# Side-chain changes in a minibinder against a Rhodobacterales acyl carrier protein

The starting design was a helical minibinder of 93 residues, modelled against an acyl carrier protein from Rhodobacterales.

Target sequence: MWRAFDLTNGTINRASVVEFLEAELGVDLSDVANGDPLFSTGIVDSFALVTLMMYLEQQGGFRINPGDVTLDNFDTIDRIVAFCNRALV

Starting binder sequence: NAEKREMTEEELMEFLKEVLEEVRKNGGMSEEEFREILEEKAREYAKNHPEIDPFEIFAAAYFLFTVVFEEDEPESEEELLERARALAREFFQ

Predicted structure:
Amino acid sequence: MWRAFDLTNGTINRASVVEFLEAELGVDLSDVANGDPLFSTGIVDSFALVTLMMYLEQQGGFRINPGDVTLDNFDTIDRIVAFCNRALV
Amino acid sequence: NAEKREMTEEELMEFLKEVLEEVRKNGGMSEEEFREILEEKAREYAKNHPEIDPFEIFAAAYFLFTVVFEEDEPESEEELLERARALAREFFQ
């Protein structure tokens, strides 16, 4: 079902990631810098990981390989955006 | 945050079997319903395995979600498990 949704791609950047985390996941990022750890500090609960991955795939129109779902790639806003930029190439 | 470790392939397969058992009980499941069960089971697994980094368990949940909804549904439970094992090897490389 959601795989067919790829045709409605949007933009992934720092602003859109922050907006998603705040609006959909209820995370308060007002004092969080783009390089601050998210999951390893508990600012974002790991239970949100599936929802975040689905959002990024839907919005960006690409697939995220399960083996790439690591803290090295996803533990900061900057890392998330960098990962998505590489995936769009 | 105490000592946390990565999830093993055996633990991934155990988690997958727990999820599949729950799915069988509910039959005819929508994508949203499956996601809810997957998240519920991931939380339960994390509670029962405090030594495993919860990020690892929810990454495994995402992995299983992709196996079920990647393209066409697998023809059988055996094919689903085979896909899951192949992806697990990539996950644990």

The binder met the target mainly through its second and third helices. On helix 3, F55, F58, A59, Y62, F63 and F65 covered a largely nonpolar target surface that included F47, L49, M53, M54, P66, V69 and L71. Helix 2 contributed E31, R35, E39 and R43, and binder E70, in a loop, formed a salt bridge with target R63.

All structures were computed, and calculation rather than experiment decided whether each change helped, harmed or left binding alone. Each mutant was made from, and compared with, the best design up to that point, called the incumbent.

## Y62K + E71D

Predicted affinity fell with Y62K + E71D, and the starting design remained the incumbent. Binder Y62 had lain against target M53, E57, I64 and V69, hydrogen bonding to E57 and the I64 backbone, whereas binder E71 had no consistent contact. The mutant could not be placed reliably on the target. Exchanging a broad ring for a flexible, charged chain was the likelier cause, although the changes were not separated.

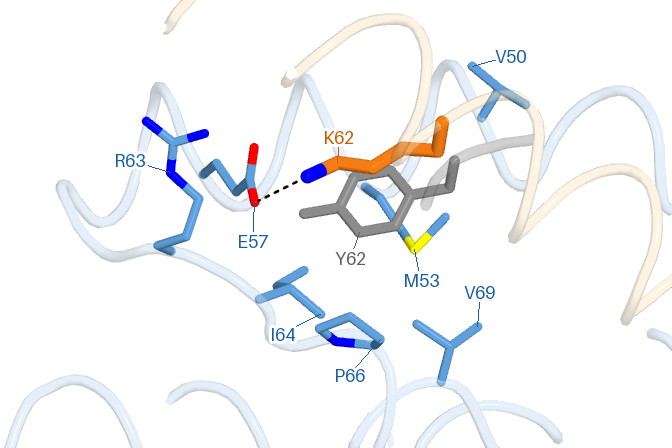
Binder Y62K, with the old side chain in gray and the new in orange, beside target residues in blue, including M53, E57, I64 and V69. Only one of the repeated predictions is pictured each time, with dashes for its possible hydrogen bonds; some don't hold up in repeat predictions, and the text doesn't count them.

## F55W + E71D

The calculation disfavored F55W + E71D, and the pair was discarded. Binder F55 had nestled among target F39, L49, V69, T70 and L71, but the mutant yielded no dependable binding geometry. Tryptophan may have been too bulky for this site, though a contribution from E71D could not be excluded.

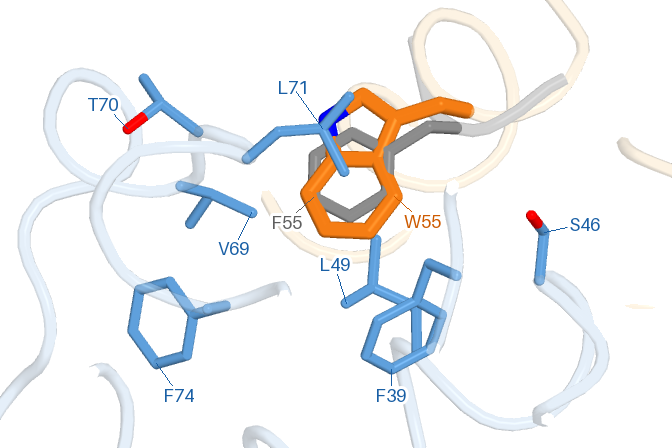
Binder F55W with target F39, L49, V69, T70 and L71.

## E31K + F58M

Predicted binding was much stronger with E31K + F58M, which became the incumbent. Binder E31 had touched target W2 and hydrogen bonded to its backbone; K31 found no regular partner in this model. M58 kept the phenylalanine's contacts with target F47 and L49, and reached V50 instead of S46.

Binder A42 and A46 also closed onto target F47, and binder R43 gained a salt bridge to target D45, while binder Y62 stopped packing against target E57. Flexible methionine may have let helix 2 settle around F47, but neither change could be credited alone.

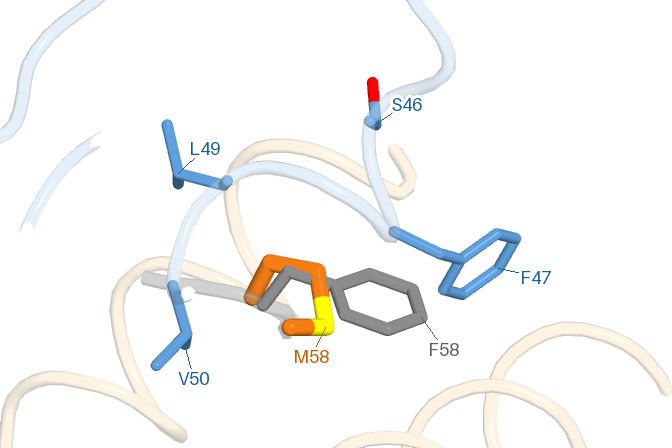
Binder F58M with target S46, F47, L49 and V50.

## F55H

F55H lowered predicted affinity sharply and was not kept. The phenylalanine's contacts with target F39, L49, V69, T70 and L71 gave way to a complex too uncertain to interpret. Histidine is also aromatic, but it is smaller and more polar, and probably suited these mostly nonpolar neighbors poorly.

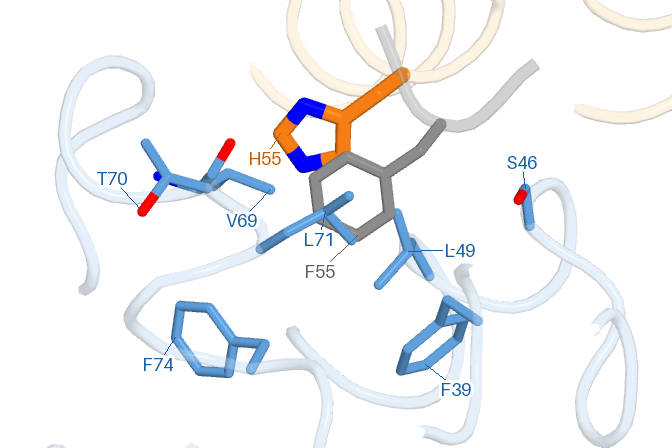
Binder F55H amid target F39, L49, V69 and L71.

## F55M

With F55M, predicted binding was far weaker, so the incumbent stood. Methionine still reached target L49 and L71 but lost F39, V69 and T70, and binder P54 came away from target F47. Nonpolar character alone appeared insufficient here. Taken with the tryptophan and histidine mutants, this suggested a site fitted to the size and flat shape of a phenyl ring.

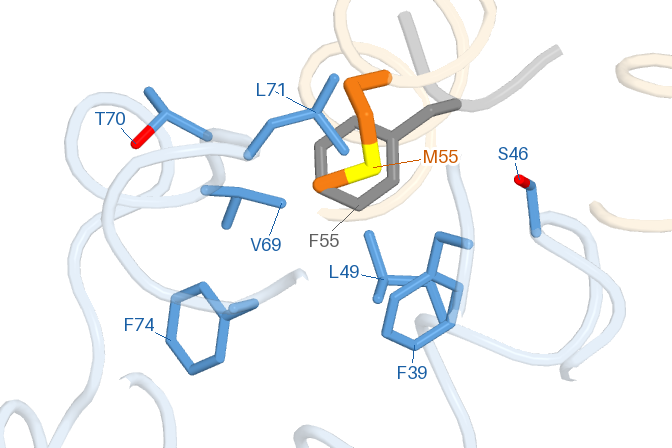
Binder F55M near target F39, L49, V69, T70 and L71.

## Y62I

Y62I was strongly disfavored by the calculation and was dropped. In the incumbent, the tyrosine had spanned target V50, M53, I64, P66 and V69. Isoleucine kept most of these and added L49, but lost I64 and the hydrogen bonds to E57 and the I64 backbone. Binder A59 also lost target V69. A short, branched side chain seemingly could not cover the surface that the ring had.

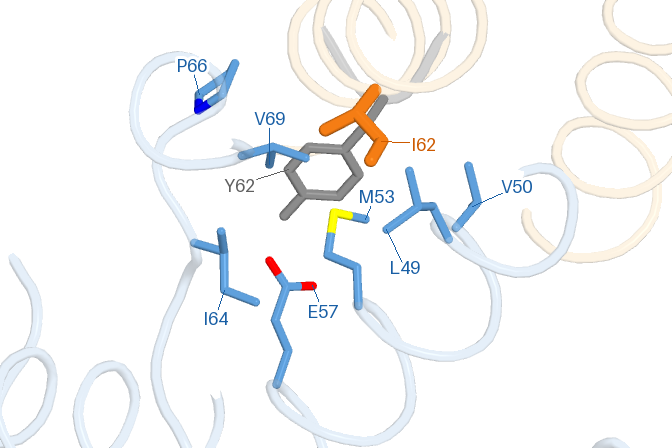
Binder Y62I with target L49, V50, M53, E57, I64, P66 and V69.

## F65L

Predicted affinity rose with F65L, and this mutant became the incumbent. Binder residue 65 rested on target M54 both before and after, so the contacts did not explain the gain. Leucine may have fitted the methionine more comfortably, and it generally favors helices more than phenylalanine does.

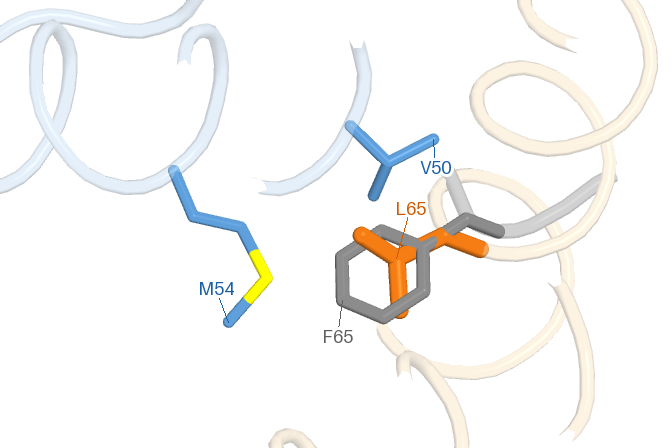
Binder F65L beside target V50 and M54.

## K31N + P54V + Y62T

A large fall in predicted affinity followed K31N + P54V + Y62T, and none of these changes was retained. Binder K31, which by then lay against target M54, gave way to an asparagine touching target W2. Binder V54 met target F47 as the proline had. Binder T62 held only target M53 and P66, losing V50, I64, V69 and the tyrosine's hydrogen bonds.

The binder shifted as a whole: its A59 reached target P66, its T66 left that residue, and its F69 met target W2. Loss of the ring at position 62 was a plausible cause, consistent with Y62I, but was not isolated.

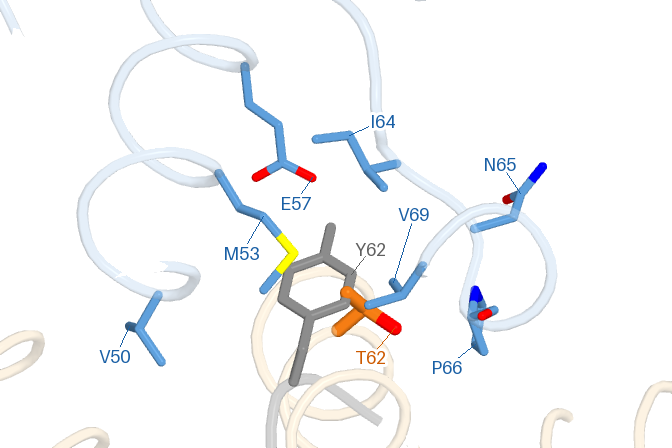
Binder Y62T with target V50, M53, E57, I64, P66 and V69.

## Y62F + F63I + F91M

The calculation favored Y62F + F63I + F91M, and all three changes passed into the new incumbent. Binder F62 gave up the tyrosine's hydrogen bonds but kept its packing on target V50, M53, I64, P66 and V69, and also lay against E57. Binder I63 took over the contact with target P66. On helix 4, binder F91 had pressed on target P66 and G67, whereas M91 only grazed those residues and V69.

The gain could not be assigned to one change. It did show that the hydroxyl at position 62 was dispensable in this setting, suggesting that the earlier replacements had suffered mainly from losing the ring.

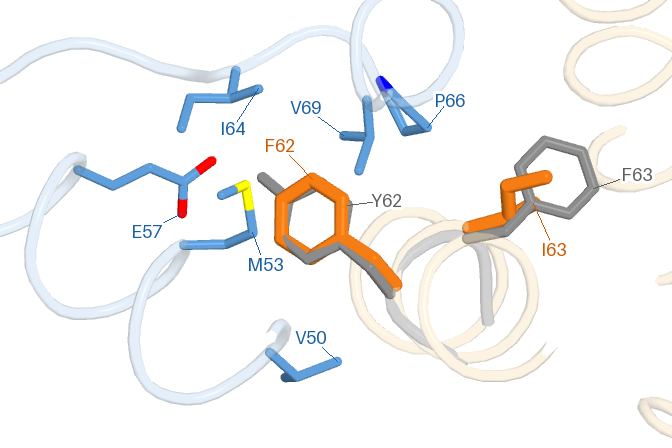
Binder Y62F and F63I with target V50, M53, E57, I64, P66 and V69.

## R35A + I37F

R35A + I37F left predicted affinity essentially unchanged and was not adopted. Binder R35 had lain along target V50, T51 and M54 and hydrogen bonded to T51; alanine kept only M54. Binder residue 37 made no lasting contact in either form. Binder F62 lost target V50, but binder K31, E32 and E90 gained, respectively, a salt bridge to target E57, packing on M54 and a hydrogen bond to N65. These may have offset the losses.

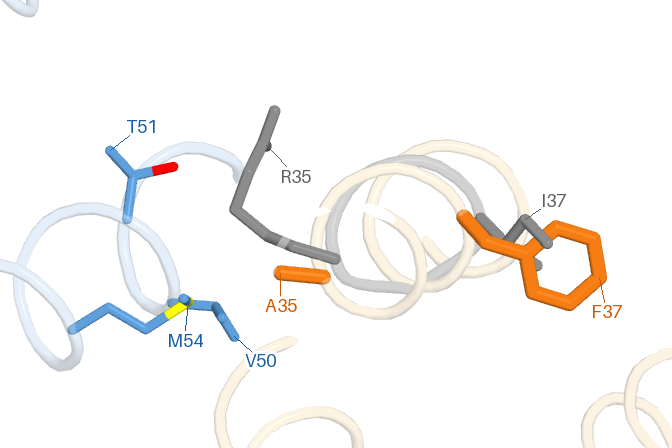
Binder R35A and I37F, with target V50, T51 and M54.

## A61Y

Predicted binding weakened greatly with A61Y, which was rejected. Binder A61 had only brushed target V50, whereas tyrosine packed on both F47 and V50. Binder I57 gained target F47, and binder M58 gained target S46 and V69. On helix 2, however, K31 lost target M54, and R35 lost target V50 and its hydrogen bond to T51. The large ring may have wedged that helix away, so that added contacts came at the expense of overall fit.

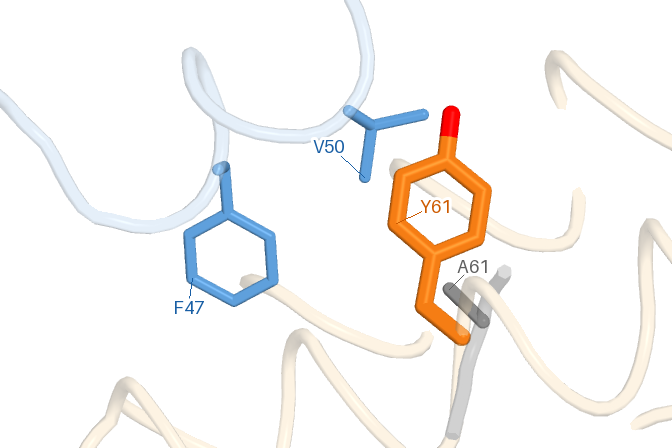
Binder A61Y beside target F47 and V50.

## E39N + P54Y + E70D

E39N + P54Y + E70D was heavily disfavored in the calculation, leaving the incumbent in place. Binder E39 and P54 had both bordered target F47, while binder E70 by then scarcely reached target R63. No trustworthy arrangement emerged for the mutant. Tyrosine at position 54 may have crowded F47, but the effects could not be separated.

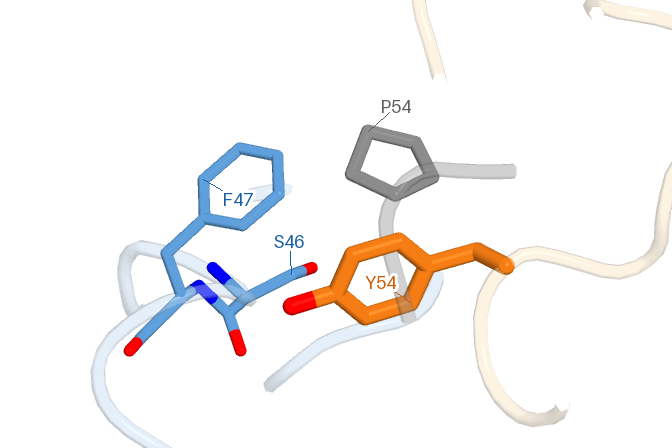
Binder P54Y with target S46 and F47.

## K4P + E39I + R43K

Predicted affinity declined with K4P + E39I + R43K, and the changes were set aside. Binder residue 4 had no stable contact before or after. Binder I39 only skimmed target F47 and T51, where glutamate had packed on F47. Binder K43 stayed on F47 but lacked the arginine's salt bridge to target D45, and binder F62 lost target V50. A looser hold on D45 and F47 offered a possible explanation, since lysine keeps arginine's charge but not its reach or hydrogen-bonding geometry.

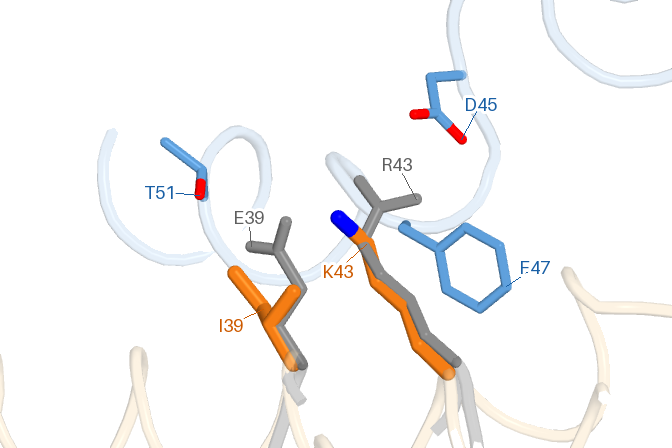
Binder R43K and E39I with target D45, F47 and T51.

## A46V + L87A

A46V + L87A gave weaker predicted binding and was not carried forward. Binder V46 touched target F47 as alanine had. Binder L87 had made only glancing contact with target N65 and P66; A87 packed on P66, while binder F62 and T66 lost it. Removing the leucine may have altered how the helices sat around P66, or valine, a poorer helix former, may have been unsuitable beside F47.

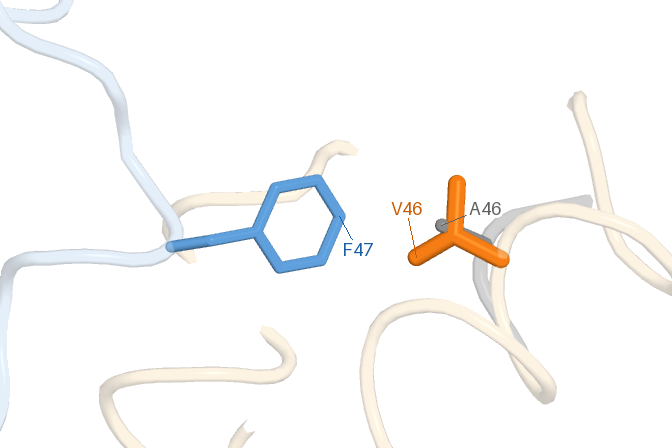
Binder A46V against target F47.

## R35K + F55H

Predicted affinity dropped steeply with R35K + F55H, and the incumbent was retained. Binder K35 preserved the hydrogen bond to target T51 and packing on T51 and M54, but not V50. Binder H55 kept target F39 and L71 and gained packing and a hydrogen bond with S46, yet lost L49, V69 and T70. Binder E39 traded target F47 for a hydrogen bond to T51, and binder F62 lost target V50. Given the earlier result for F55H alone, the new polar contacts probably failed to repay the lost nonpolar packing.

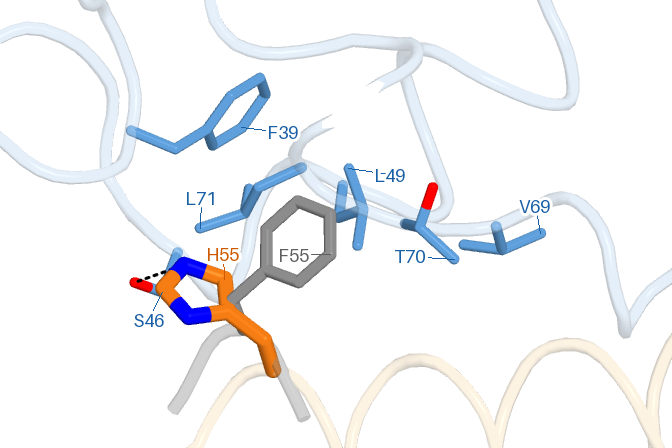
Binder F55H with target F39, S46, L49, V69 and L71.

## R35V + F55H

The calculation went strongly against R35V + F55H, which was also discarded. Binder V35 kept the packing on target V50, T51 and M54 without the hydrogen bond, and binder H55 retained only target L71. Binder E39 gained hydrogen bonds to target T51, but binder F62, L65 and T66 lost target V50, M54 and P66, respectively. Histidine at position 55 was again the likely liability.

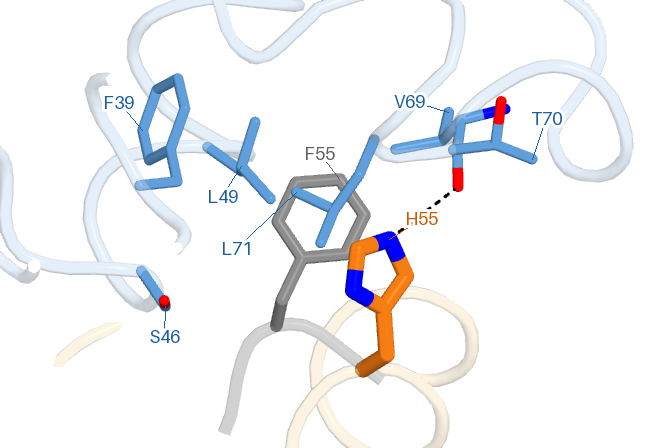
Binder F55H near target F39, L49, V69, T70 and L71.

## The final design and what the target wants

The best design overall carried E31K + F58M + Y62F + F63I + F65L + F91M. Its predicted binding was much stronger than that of the starting design, and its interface was modelled with confidence.

Final binder sequence: NAEKREMTEEELMEFLKEVLEEVRKNGGMSKEEFREILEEKAREYAKNHPEIDPFEIMAAAFILLTVVFEEDEPESEEELLERARALAREMFQ

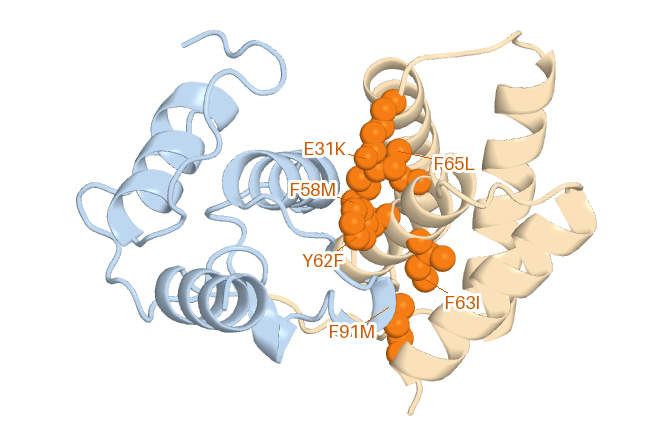
The final complex, with the target in pale blue, the binder in pale orange and side chains that differ from the start as orange spheres.

The predictions favored two aromatic anchors on binder helix 3. Position 55 needed phenylalanine among target F39, L49, V69, T70 and L71, and every mutant with a larger, more polar or more flexible residue there fared worse. Position 62 needed a ring across target V50, M53, I64, P66 and V69, but not necessarily a hydroxyl. Around these anchors, the favored designs used nonaromatic hydrophobic side chains: leucine at 65 on target M54, methionine at 58 on F47, L49 and V50, and isoleucine at 63 on P66. Of these, only the leucine was tested alone.

Target F47 was best enclosed by binder M58, E39, R43 and the small residues A42, A46 and P54, with R43 also pairing with target D45. Binder R35 appeared more tolerant of replacement. The calculations argued against giving up either anchor ring, against bulk at position 61 and possibly 54, and against trading close nonpolar packing for extra hydrogen bonds.